# Shaping a minibinder for a hydrogenase maturation protease

A glutamate stands out among the leucines and alanines of this site, an acidic side chain on a largely oily stretch of helix. It belongs to the target, a hydrogenase maturation protease from Actinomycetota, which a 79-residue minibinder meets with its second and third helices. All structures and binding outcomes here come from computation, not from experiment.

Target sequence: MTRAGFLVLGLGNELFRDEGLGVEAARRIEALGLADVDVVDGGTLGLGLLPEIDDRRGVLVLDAVVAEAAAPGDLVALNAADLIRPHLLLYSAHQIGVQEALAAAQLAGRAPQLVAGIGMAPFSLETGYGLTAAALKRLPAMVEAALEVLASWDVEVPAHA

Starting binder: MEEFERRFRRLRRRLERISEEVEEKGIDNEVLLFLLNVSFYRIDNFPYILENGEDEEEIDEYISYLEYYIDILEDAVDN

Here is the predicted structure of the unmutated complex.
Amino acid sequence: MTRAGFLVLGLGNELFRDEGLGVEAARRIEALGLADVDVVDGGTLGLGLLPEIDDRRGVLVLDAVVAEAAAPGDLVALNAADLIRPHLLLYSAHQIGVQEALAAAQLAGRAPQLVAGIGMAPFSLETGYGLTAAALKRLPAMVEAALEVLASWDVEVPAHA
Amino acid sequence: MEEFERRFRRLRRRLERISEEVEEKGIDNEVLLFLLNVSFYRIDNFPYILENGEDEEEIDEYISYLEYYIDILEDAVDN
């Protein structure tokens, strides 16, 4: 019943190879069982994202991100402005629903105070189950970057092994 | 189906009134204008959703969420 103060939101479609990066990274974080963190598979929730985002202290978005300056496997840090007003250089089809939900939350005075994203440039977006082997090798770095953001928000995260 | 179409038309009228009020008041809040524009886009696509034989529960849920977003827009324009 009680919602956690922090939300990790994984976006993407697992049927298109590395488009599932955000969802897979989120699953890795969920398995850690962090206190005061809800992890949600956002998939293609669309309009249903608002109830998940509303009144959170912090929302961390995880996604596959195509960016002009990013080679496959590169991590891309996204701030609140990047998530609300995407540039052509930072494209993800999954972020439109997040943009709507954040806009609605802001207008309603229920916006999370902390908003960030961690993206990874995909190696392949072709039809196919699961991440490419190359993306899978880089996935731990994406998870580590996400945990660093959560730690910067004072979320208790596992000590770096 | 007729109930969904009636709810859809009601939401469209509400959105049109919100748009008129935005123009009348000269509202230039970028976040509000973004959400308003996306809401019109979703309203314009709704007839295709109805024609494609979507699950009635999914259609009902979609309308309910859209109404919630429109409620937020309406409150923001009034306040």
């Amino acid at each position: 019943m009680t919602r956690a103060g922090f939300l990790v939101l994984g976006l993407g479609n697992e049927l298109f190879r590395d488009e599932g990066l955000g969802v897979e990274a989120a699953r890795r974080i969920e398995a850690l069982g962090l206190a005061d963190v809800d992890v949600v598979d956002g998939g293609t929730l669309g309009l249903g994202l608002l109830p998940e985002i509303d009144d959170r202290r912090g929302v961390l978005v995880l996604d596959a991100v195509v960016a002009e300056a990013a080679a496959p496997g590169d991590l891309v840090a996204l701030n609140a402005a990047d998530l609300i007003r995407p540039h052509l250089l930072l494209y993800s089809a999954h972020q439109i629903g997040v943009q709507e939900a954040l806009a609605a939350a802001q207008l309603a005075g229920r916006a999370p105070q902390l908003v960030a994203g961690i993206g990874m440039a995909p190696f392949s977006l072709e039809t196919g189950y699961g991440l490419t082997a190359a993306a899978l090798k880089r996935l731990p770095a994406m998870v580590e970057a996400a945990l660093e953001v959560l730690a910067s928000w004072d979320v208790e995260v596992p000590a770096h092994a | 189906m007729e109930e969904f179409e009636r709810r859809f038309r009601r939401l469209r009228r509400r959105l049109e009134r919100i748009s008129e009020e935005v123009e009348e008041k000269g509202i230039d809040n970028e976040v509000l204008l973004f959400l308003l524009n996306v809401s019109f886009y979703r309203i314009d696509n709704f007839p295709y959703i109805l024609e494609n034989g979507e699950d009635e529960e999914e259609i009902d849920e979609y309308i309910s969420y859209l109404e919630y977003y429109i409620d937020i827009l309406e409150d923001a324009v009034d306040n």

That glutamate is the target's Glu100. Each candidate makes changes to the working design, the best binder so far, and is compared with it.

## The edges of the site

In the binder, Leu66 grazes the target's Leu47, Tyr68 meets its Leu50 and hydrogen-bonds to its Arg110, and Ile72 rests on its Ala104, Leu107 and Ala108. Would L66E + Y68F + I72R be preferred over the starting design?

No, the starting design is predicted to bind far better. Glu66 makes no lasting contact and Phe68 cannot form the hydrogen bond. Arg72 gains a salt bridge to the target's Asp54 but lies near its Arg110, so repulsion and lost nonpolar contact may both contribute.

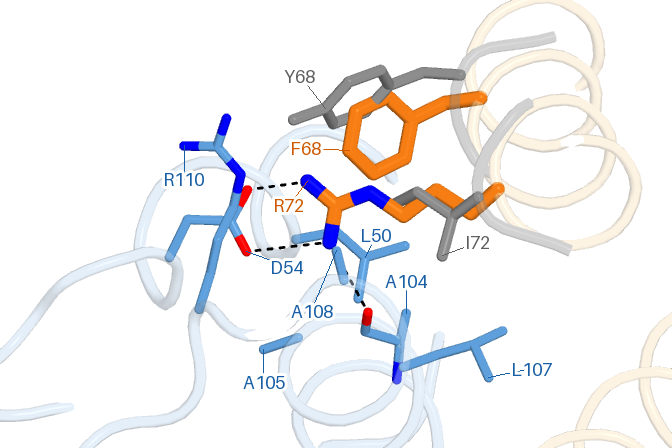
I72R and Y68F near the target's Leu50, Asp54 and Arg110, with old side chains gray, new ones orange and target residues blue. In every panel, a dashed line is a polar contact in that particular model; the discussion ignores those that don't recur across predictions.

The binder's Glu30 forms a salt bridge with the target's Arg85, while Phe34 lies against the target's Gln99 and Ala103. Is E30F + F34Y a poorer binder?

Yes, it is modelled as poorer. Phe30 still touches Arg85, and Tyr34 adds a hydrogen bond to Gln99, which perhaps fails to repay the lost charge pair.

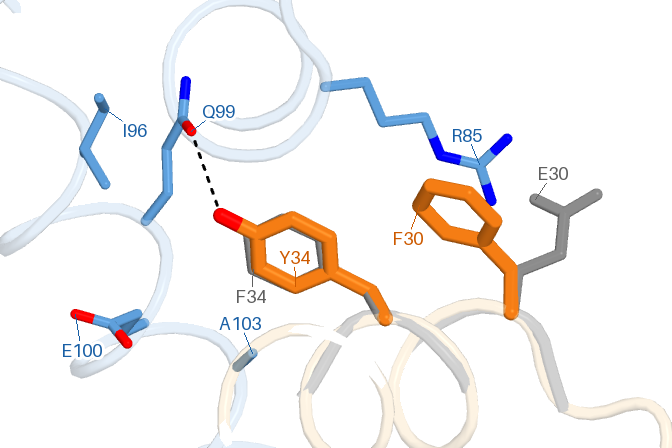
F34Y and E30F beside the target's Arg85, Gln99 and Ala103.

## Around Glu100

The binder's Leu35 covers the target's Glu100, Ala104 and Leu107, its Arg42 touches the target's Leu47 and pairs with Glu100, and its Ile72 adjoins Ala104. Does L35T + R42V + I72Y compromise recognition?

Yes, predicted recognition suffers badly. No reliable binding arrangement emerges, so the new contacts cannot be read and no single change can be blamed.

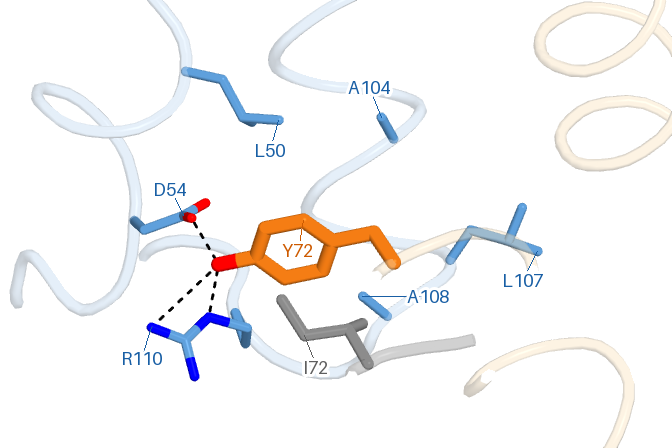
I72Y with the target's Ala104, Leu107 and Ala108.

The binder's Val38 leans on the target's Glu100, and its Glu67 has no regular partner on the target. What does V38S + E67R do to affinity?

It raises the predicted affinity, and this becomes the working design. Ser38 hydrogen-bonds to Glu100, and the binder's Phe34 and Leu66 settle against the target's Glu100 and Leu47, respectively. A hydroxyl plausibly suits a carboxylate better than a methyl does, though Arg67 could help without direct contact.

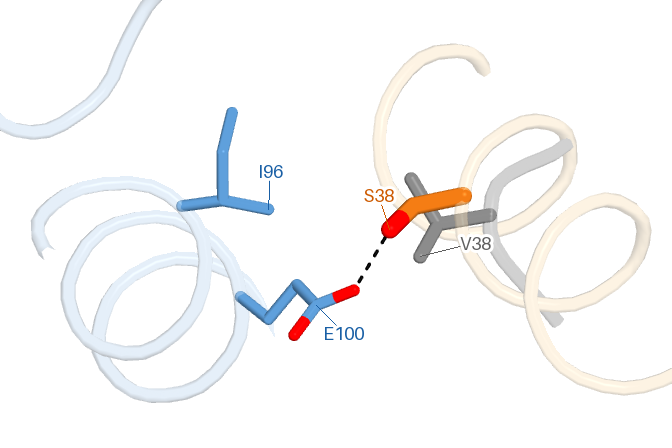
V38S beside the target's Ile96 and Glu100.

The binder's Arg42 spans the target's Leu47 and Glu100, and its Ala76 touches the target's Leu107. Would R42K + A76G be favored over the working design?

No, the working design is expected to bind far better. Lys42 keeps the salt bridge but leaves Leu47, and Gly76 loses hold of Leu107. Charge alone may be insufficient at 42, and glycine may also loosen the helix.

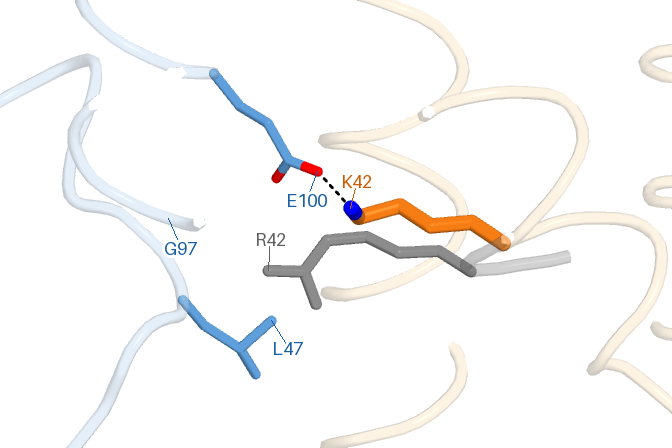
R42K near the target's Leu47 and Glu100.

The binder's Phe34 covers the target's Pro86, Gln99, Glu100 and Ala103. Its Tyr69 nestles among the target's Leu47, Leu50, Glu100, Ala101 and Ala104, hydrogen-bonding to the Leu47 backbone. Is F34Q + Y69R a weaker binder?

Yes, much weaker by prediction. Gln34 stays by Pro86 and bonds to the backbone of the target's Ile84, while Arg69 retains only Glu100, now with a salt bridge. These polar links apparently cannot replace the broad fit of the rings.

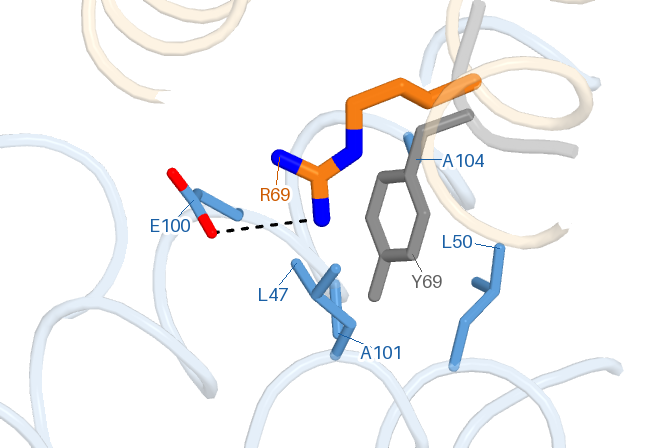
Y69R among the target's Leu47, Leu50, Glu100 and Ala104.

The binder's Phe34, Ser38 and Arg42 surround the target's Glu100 with a ring, a hydrogen bond and a salt bridge. Does F34M + S38Q + R42Q impair recognition?

Yes, computed recognition falls sharply. Met34 only brushes the surface, Gln38 bonds to the target's Gln99 instead, and Gln42 keeps only the target's Leu47. Glu100 loses both polar partners, a likely cost.

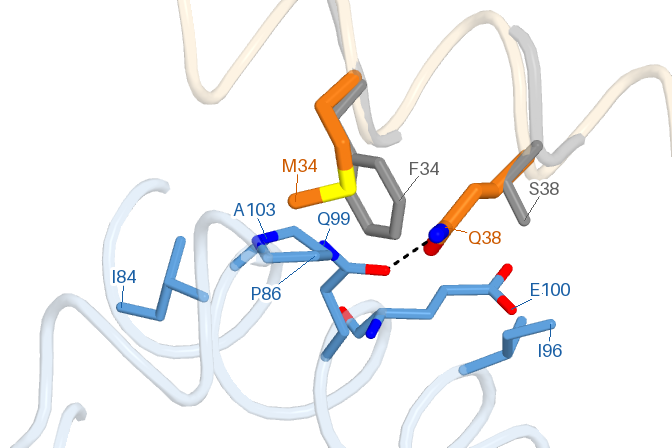
F34M and S38Q near the target's Gln99, Glu100 and Ala103.

## The alanine and leucine patch

The binder's Leu32 touches the target's Leu107, and its Ile72 covers the target's Ala104 and Ala108. How does L32F + I72G affect affinity?

Predicted affinity drops steeply. Phe32 keeps Leu107, but Gly72 loses its contacts and the binder's Ala76 parts from Leu107. Removing the isoleucine probably leaves a gap over the alanines.

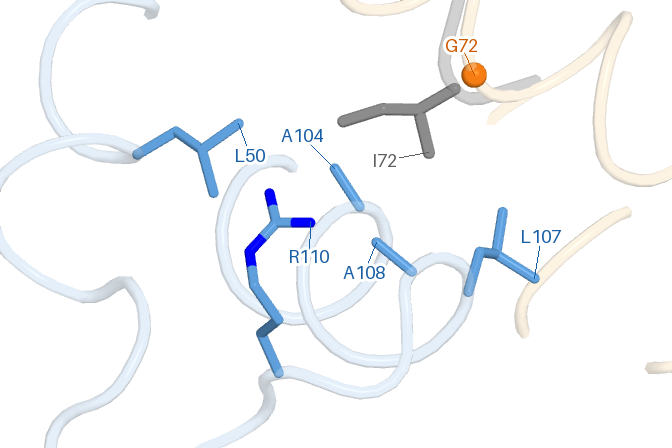
I72G opposite the target's Ala104 and Ala108.

The binder's Tyr69 bonds to the target's Leu47 backbone, while its Ile72 and Ala76 cover the target's Ala104, Ala108 and Leu107. Would Y69F + I72K + A76V be preferred?

No, the working design is far ahead in predicted binding. Phe69 lacks the bonding hydroxyl, Lys72 keeps only Ala108, and Val76 stays on Leu107. The binder shifts and its Arg42 and Tyr62 leave Leu47, hinting that the hydroxyl helps position it.

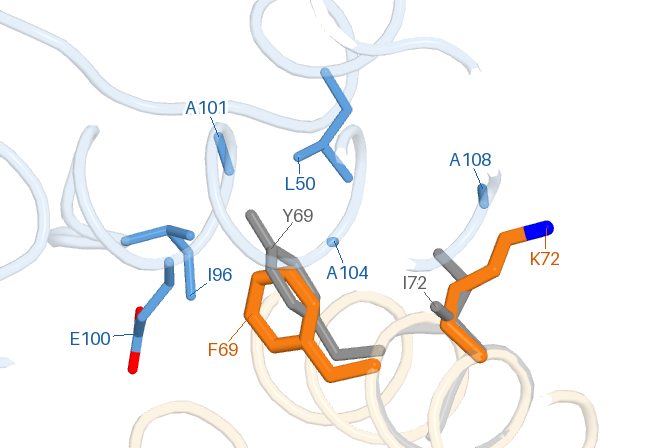
Y69F and I72K near the target's Leu50, Glu100 and Ala108, with the old binder overlaid on the new pose.

The binder's Glu30 pairs with the target's Arg85, its Phe34 reaches the target's Pro86, and its Tyr69 lies between the target's Leu47 and Ala104. Is E30T + F34Y + Y69V a poorer binder?

Yes, it is predicted to be poorer. Thr30 and Val69 lose touch with the target, and Tyr34 gives up Pro86. The binder moves, and its Tyr65 finds the target's Leu50, Ile96 and Glu100, perhaps partly compensating for the missing ring.

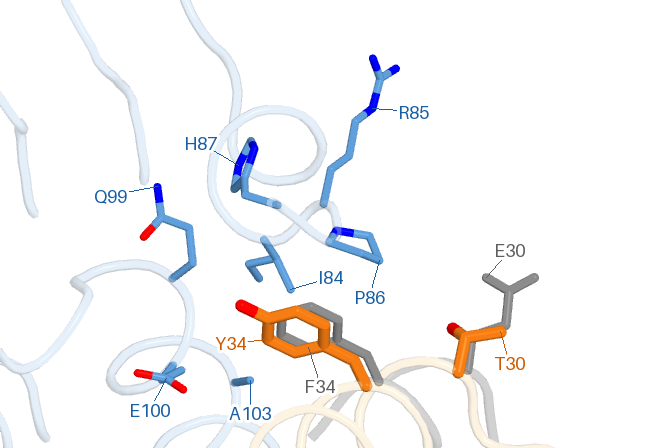
F34Y and E30T near the target's Arg85, Pro86 and Gln99, with the old binder overlaid on the new pose.

The binder's Val31 meets the target's Ala103, Gln106 and Leu107, and its Leu35 meets the target's Glu100 and Ala104. Does V31A + L35E compromise recognition?

Yes, severely, according to the prediction. Ala31 no longer reaches Gln106. Glu35 keeps its neighbors and adds Leu107, but an acid on this oily patch, next to Glu100, is probably unfavorable.

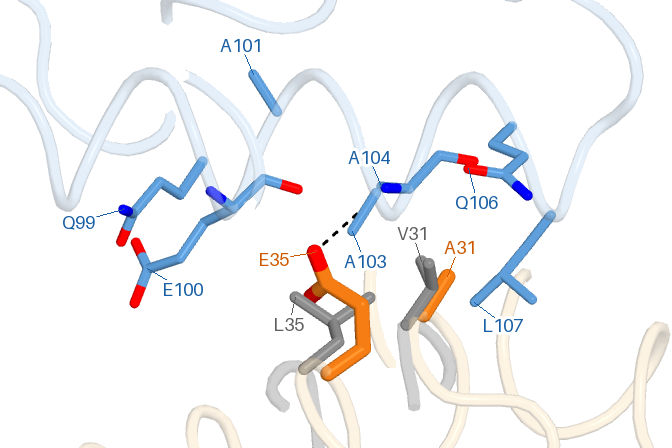
L35E and V31A facing the target's Glu100, Ala104 and Gln106.

The binder's Val31 and Phe34 together stretch from the target's Pro86 to its Leu107, while the binder's Ser39 makes no lasting contact. What does V31I + F34W + S39M do to affinity?

It raises the modelled affinity, and these changes join the working design. Ile31 and Trp34 keep their predecessors' partners, and Met39 reaches the target's Glu100. Larger side chains may fill the interface more snugly, though their separate shares are unknown.

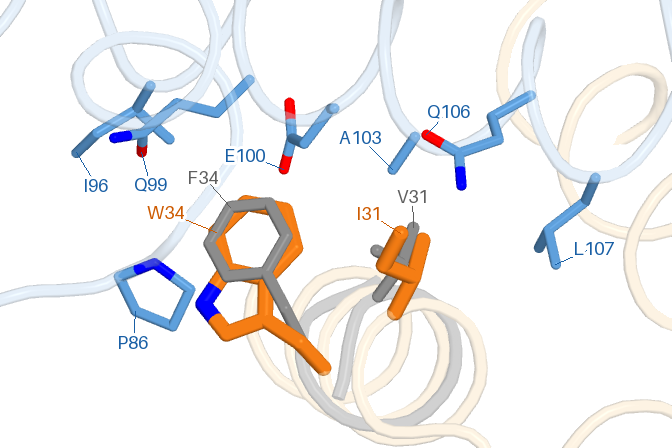
F34W and V31I along the target's Pro86, Gln99, Ala103 and Leu107.

## Leu47 and the flanking contacts

The binder's Glu54 sits in a loop, out of regular contact. Its Tyr62 touches the target's Leu47, and its Tyr65 the target's Leu47, Gly48 and Pro51. Would E54D + Y62F + Y65H be preferred?

No, neither is predicted to bind appreciably better, so the working design stays. The binder's Asp54 remains unengaged, Phe62 keeps Leu47, and His65 loses only Pro51. Other rings seem adequate here.

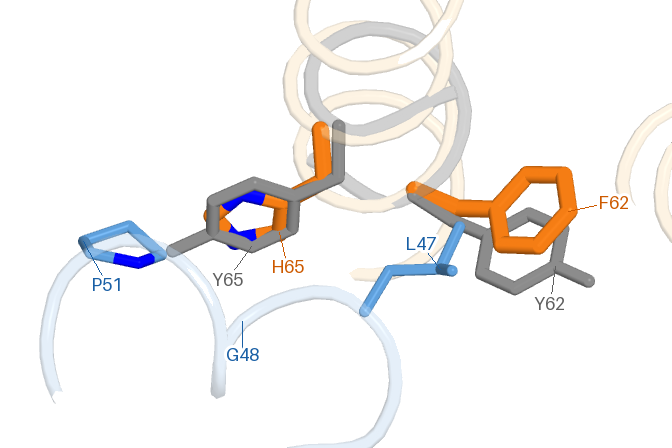
Y65H and Y62F beside the target's Leu47, Gly48 and Pro51.

The binder's Ile31 and Trp34 flank the target's Ala103, and its Arg42 pairs with the target's Glu100. Is I31V + W34F + R42Y a weaker binder?

Yes, it is computed to be weaker. Val31 and Phe34 keep the same partners. Tyr42 touches the target's Leu47, Ile96 and Glu100 but cannot form the salt bridge, a plausible cost alongside the reduced bulk at 31 and 34.

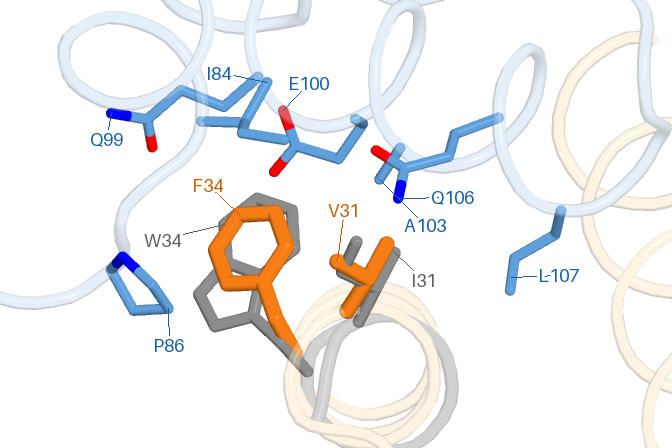
W34F and I31V near the target's Pro86, Ala103 and Leu107.

The binder's Arg42 links the target's Leu47 and Glu100, and its Ile72 covers the target's Ala104 and Ala108. Does R42L + I72M impair recognition?

Yes, predicted recognition declines. Leu42 keeps both neighbors without the charge pair, Met72 trades Ala108 for the target's Leu50, and the binder's Tyr68 loses its bond to the target's Arg110. Either change could be responsible.

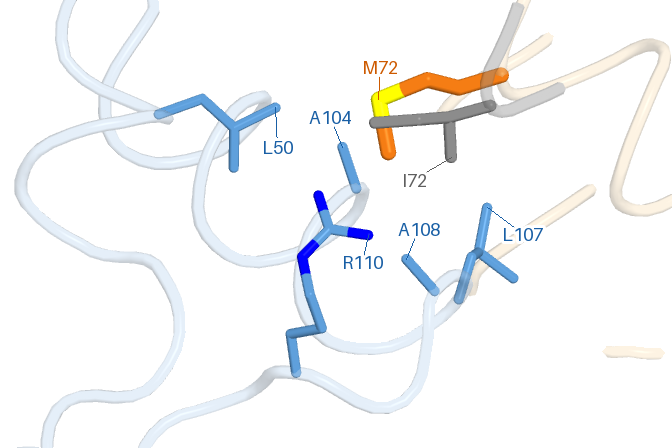
I72M among the target's Leu50, Ala104 and Ala108.

The binder's Glu5 lies outside the interface, its Trp34 reaches the target's Pro86, and its Tyr68 meets the target's Leu50 and Arg110. How does E5I + W34F + Y68H affect affinity?

It leaves predicted affinity about the same, and the working design is kept. Ile5 stays clear of the target, Phe34 loses Pro86, and His68 only skims its partners. This suggests that neither tryptophan at 34 nor the Arg110 bond is essential.

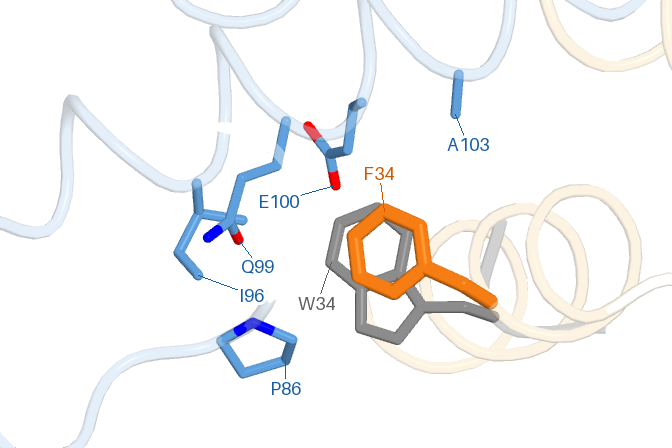
W34F beside the target's Pro86, Gln99 and Ala103.

The binder's Leu32 touches the target's Leu107, its Leu66 the target's Leu47, and its Arg42 both Leu47 and the target's Glu100. Would L32I + R42A + L66I be favored?

No, the working design is expected to bind far better. Both isoleucines keep their contacts, but Ala42 merely grazes the target's Ile96, and the binder's Met39 leaves Glu100. Losing the arginine is the likeliest cause.

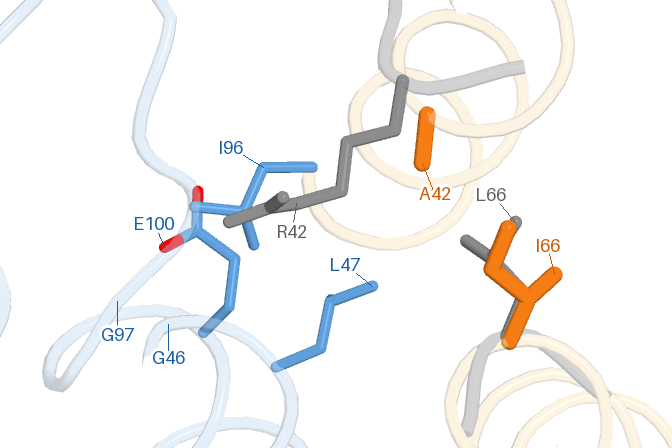
R42A and L66I near the target's Leu47, Ile96 and Glu100.

## What the target wants

The best design carries V31I + F34W + S38 from V38S, along with S39M + E67R. It is predicted to bind far better than the start, with a confidently modelled interface.

Final binder: MEEFERRFRRLRRRLERISEEVEEKGIDNEILLWLLNSMFYRIDNFPYILENGEDEEEIDEYISYLRYYIDILEDAVDN

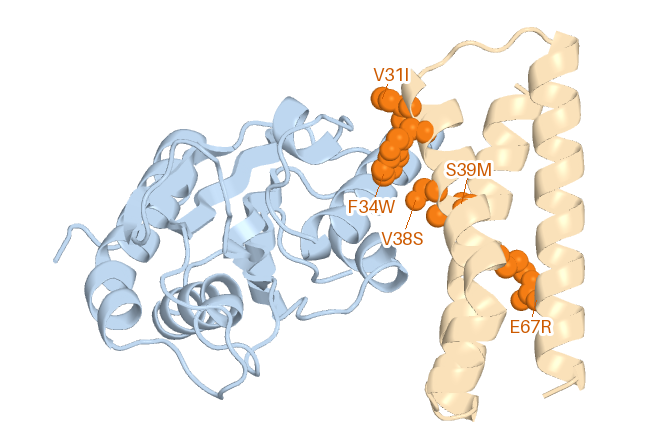
The final complex, with the target pale blue, the binder pale orange and side chains that differ from the start as orange spheres.

The predictions favor giving the target's Glu100 a small hydroxyl partner at binder position 38 and an arginine at 42, with methionine alongside at 39. They favor tyrosine at 69, which lies against the target's Leu50 and Ala104 while bonding to its Leu47 backbone. The target's patch from Ala103 to Ala108 suits aliphatic side chains, notably the binder's Ile31, Leu35 and Ile72, with tryptophan or phenylalanine at 34. Binder positions 62, 65 and 68 appear to accept other rings.

The predictions discourage charges at 35 or 72, glycine at 72 or 76, and replacing the binder's Arg42 or Tyr69. Because every candidate combines changes, these preferences are inferred from recurring patterns.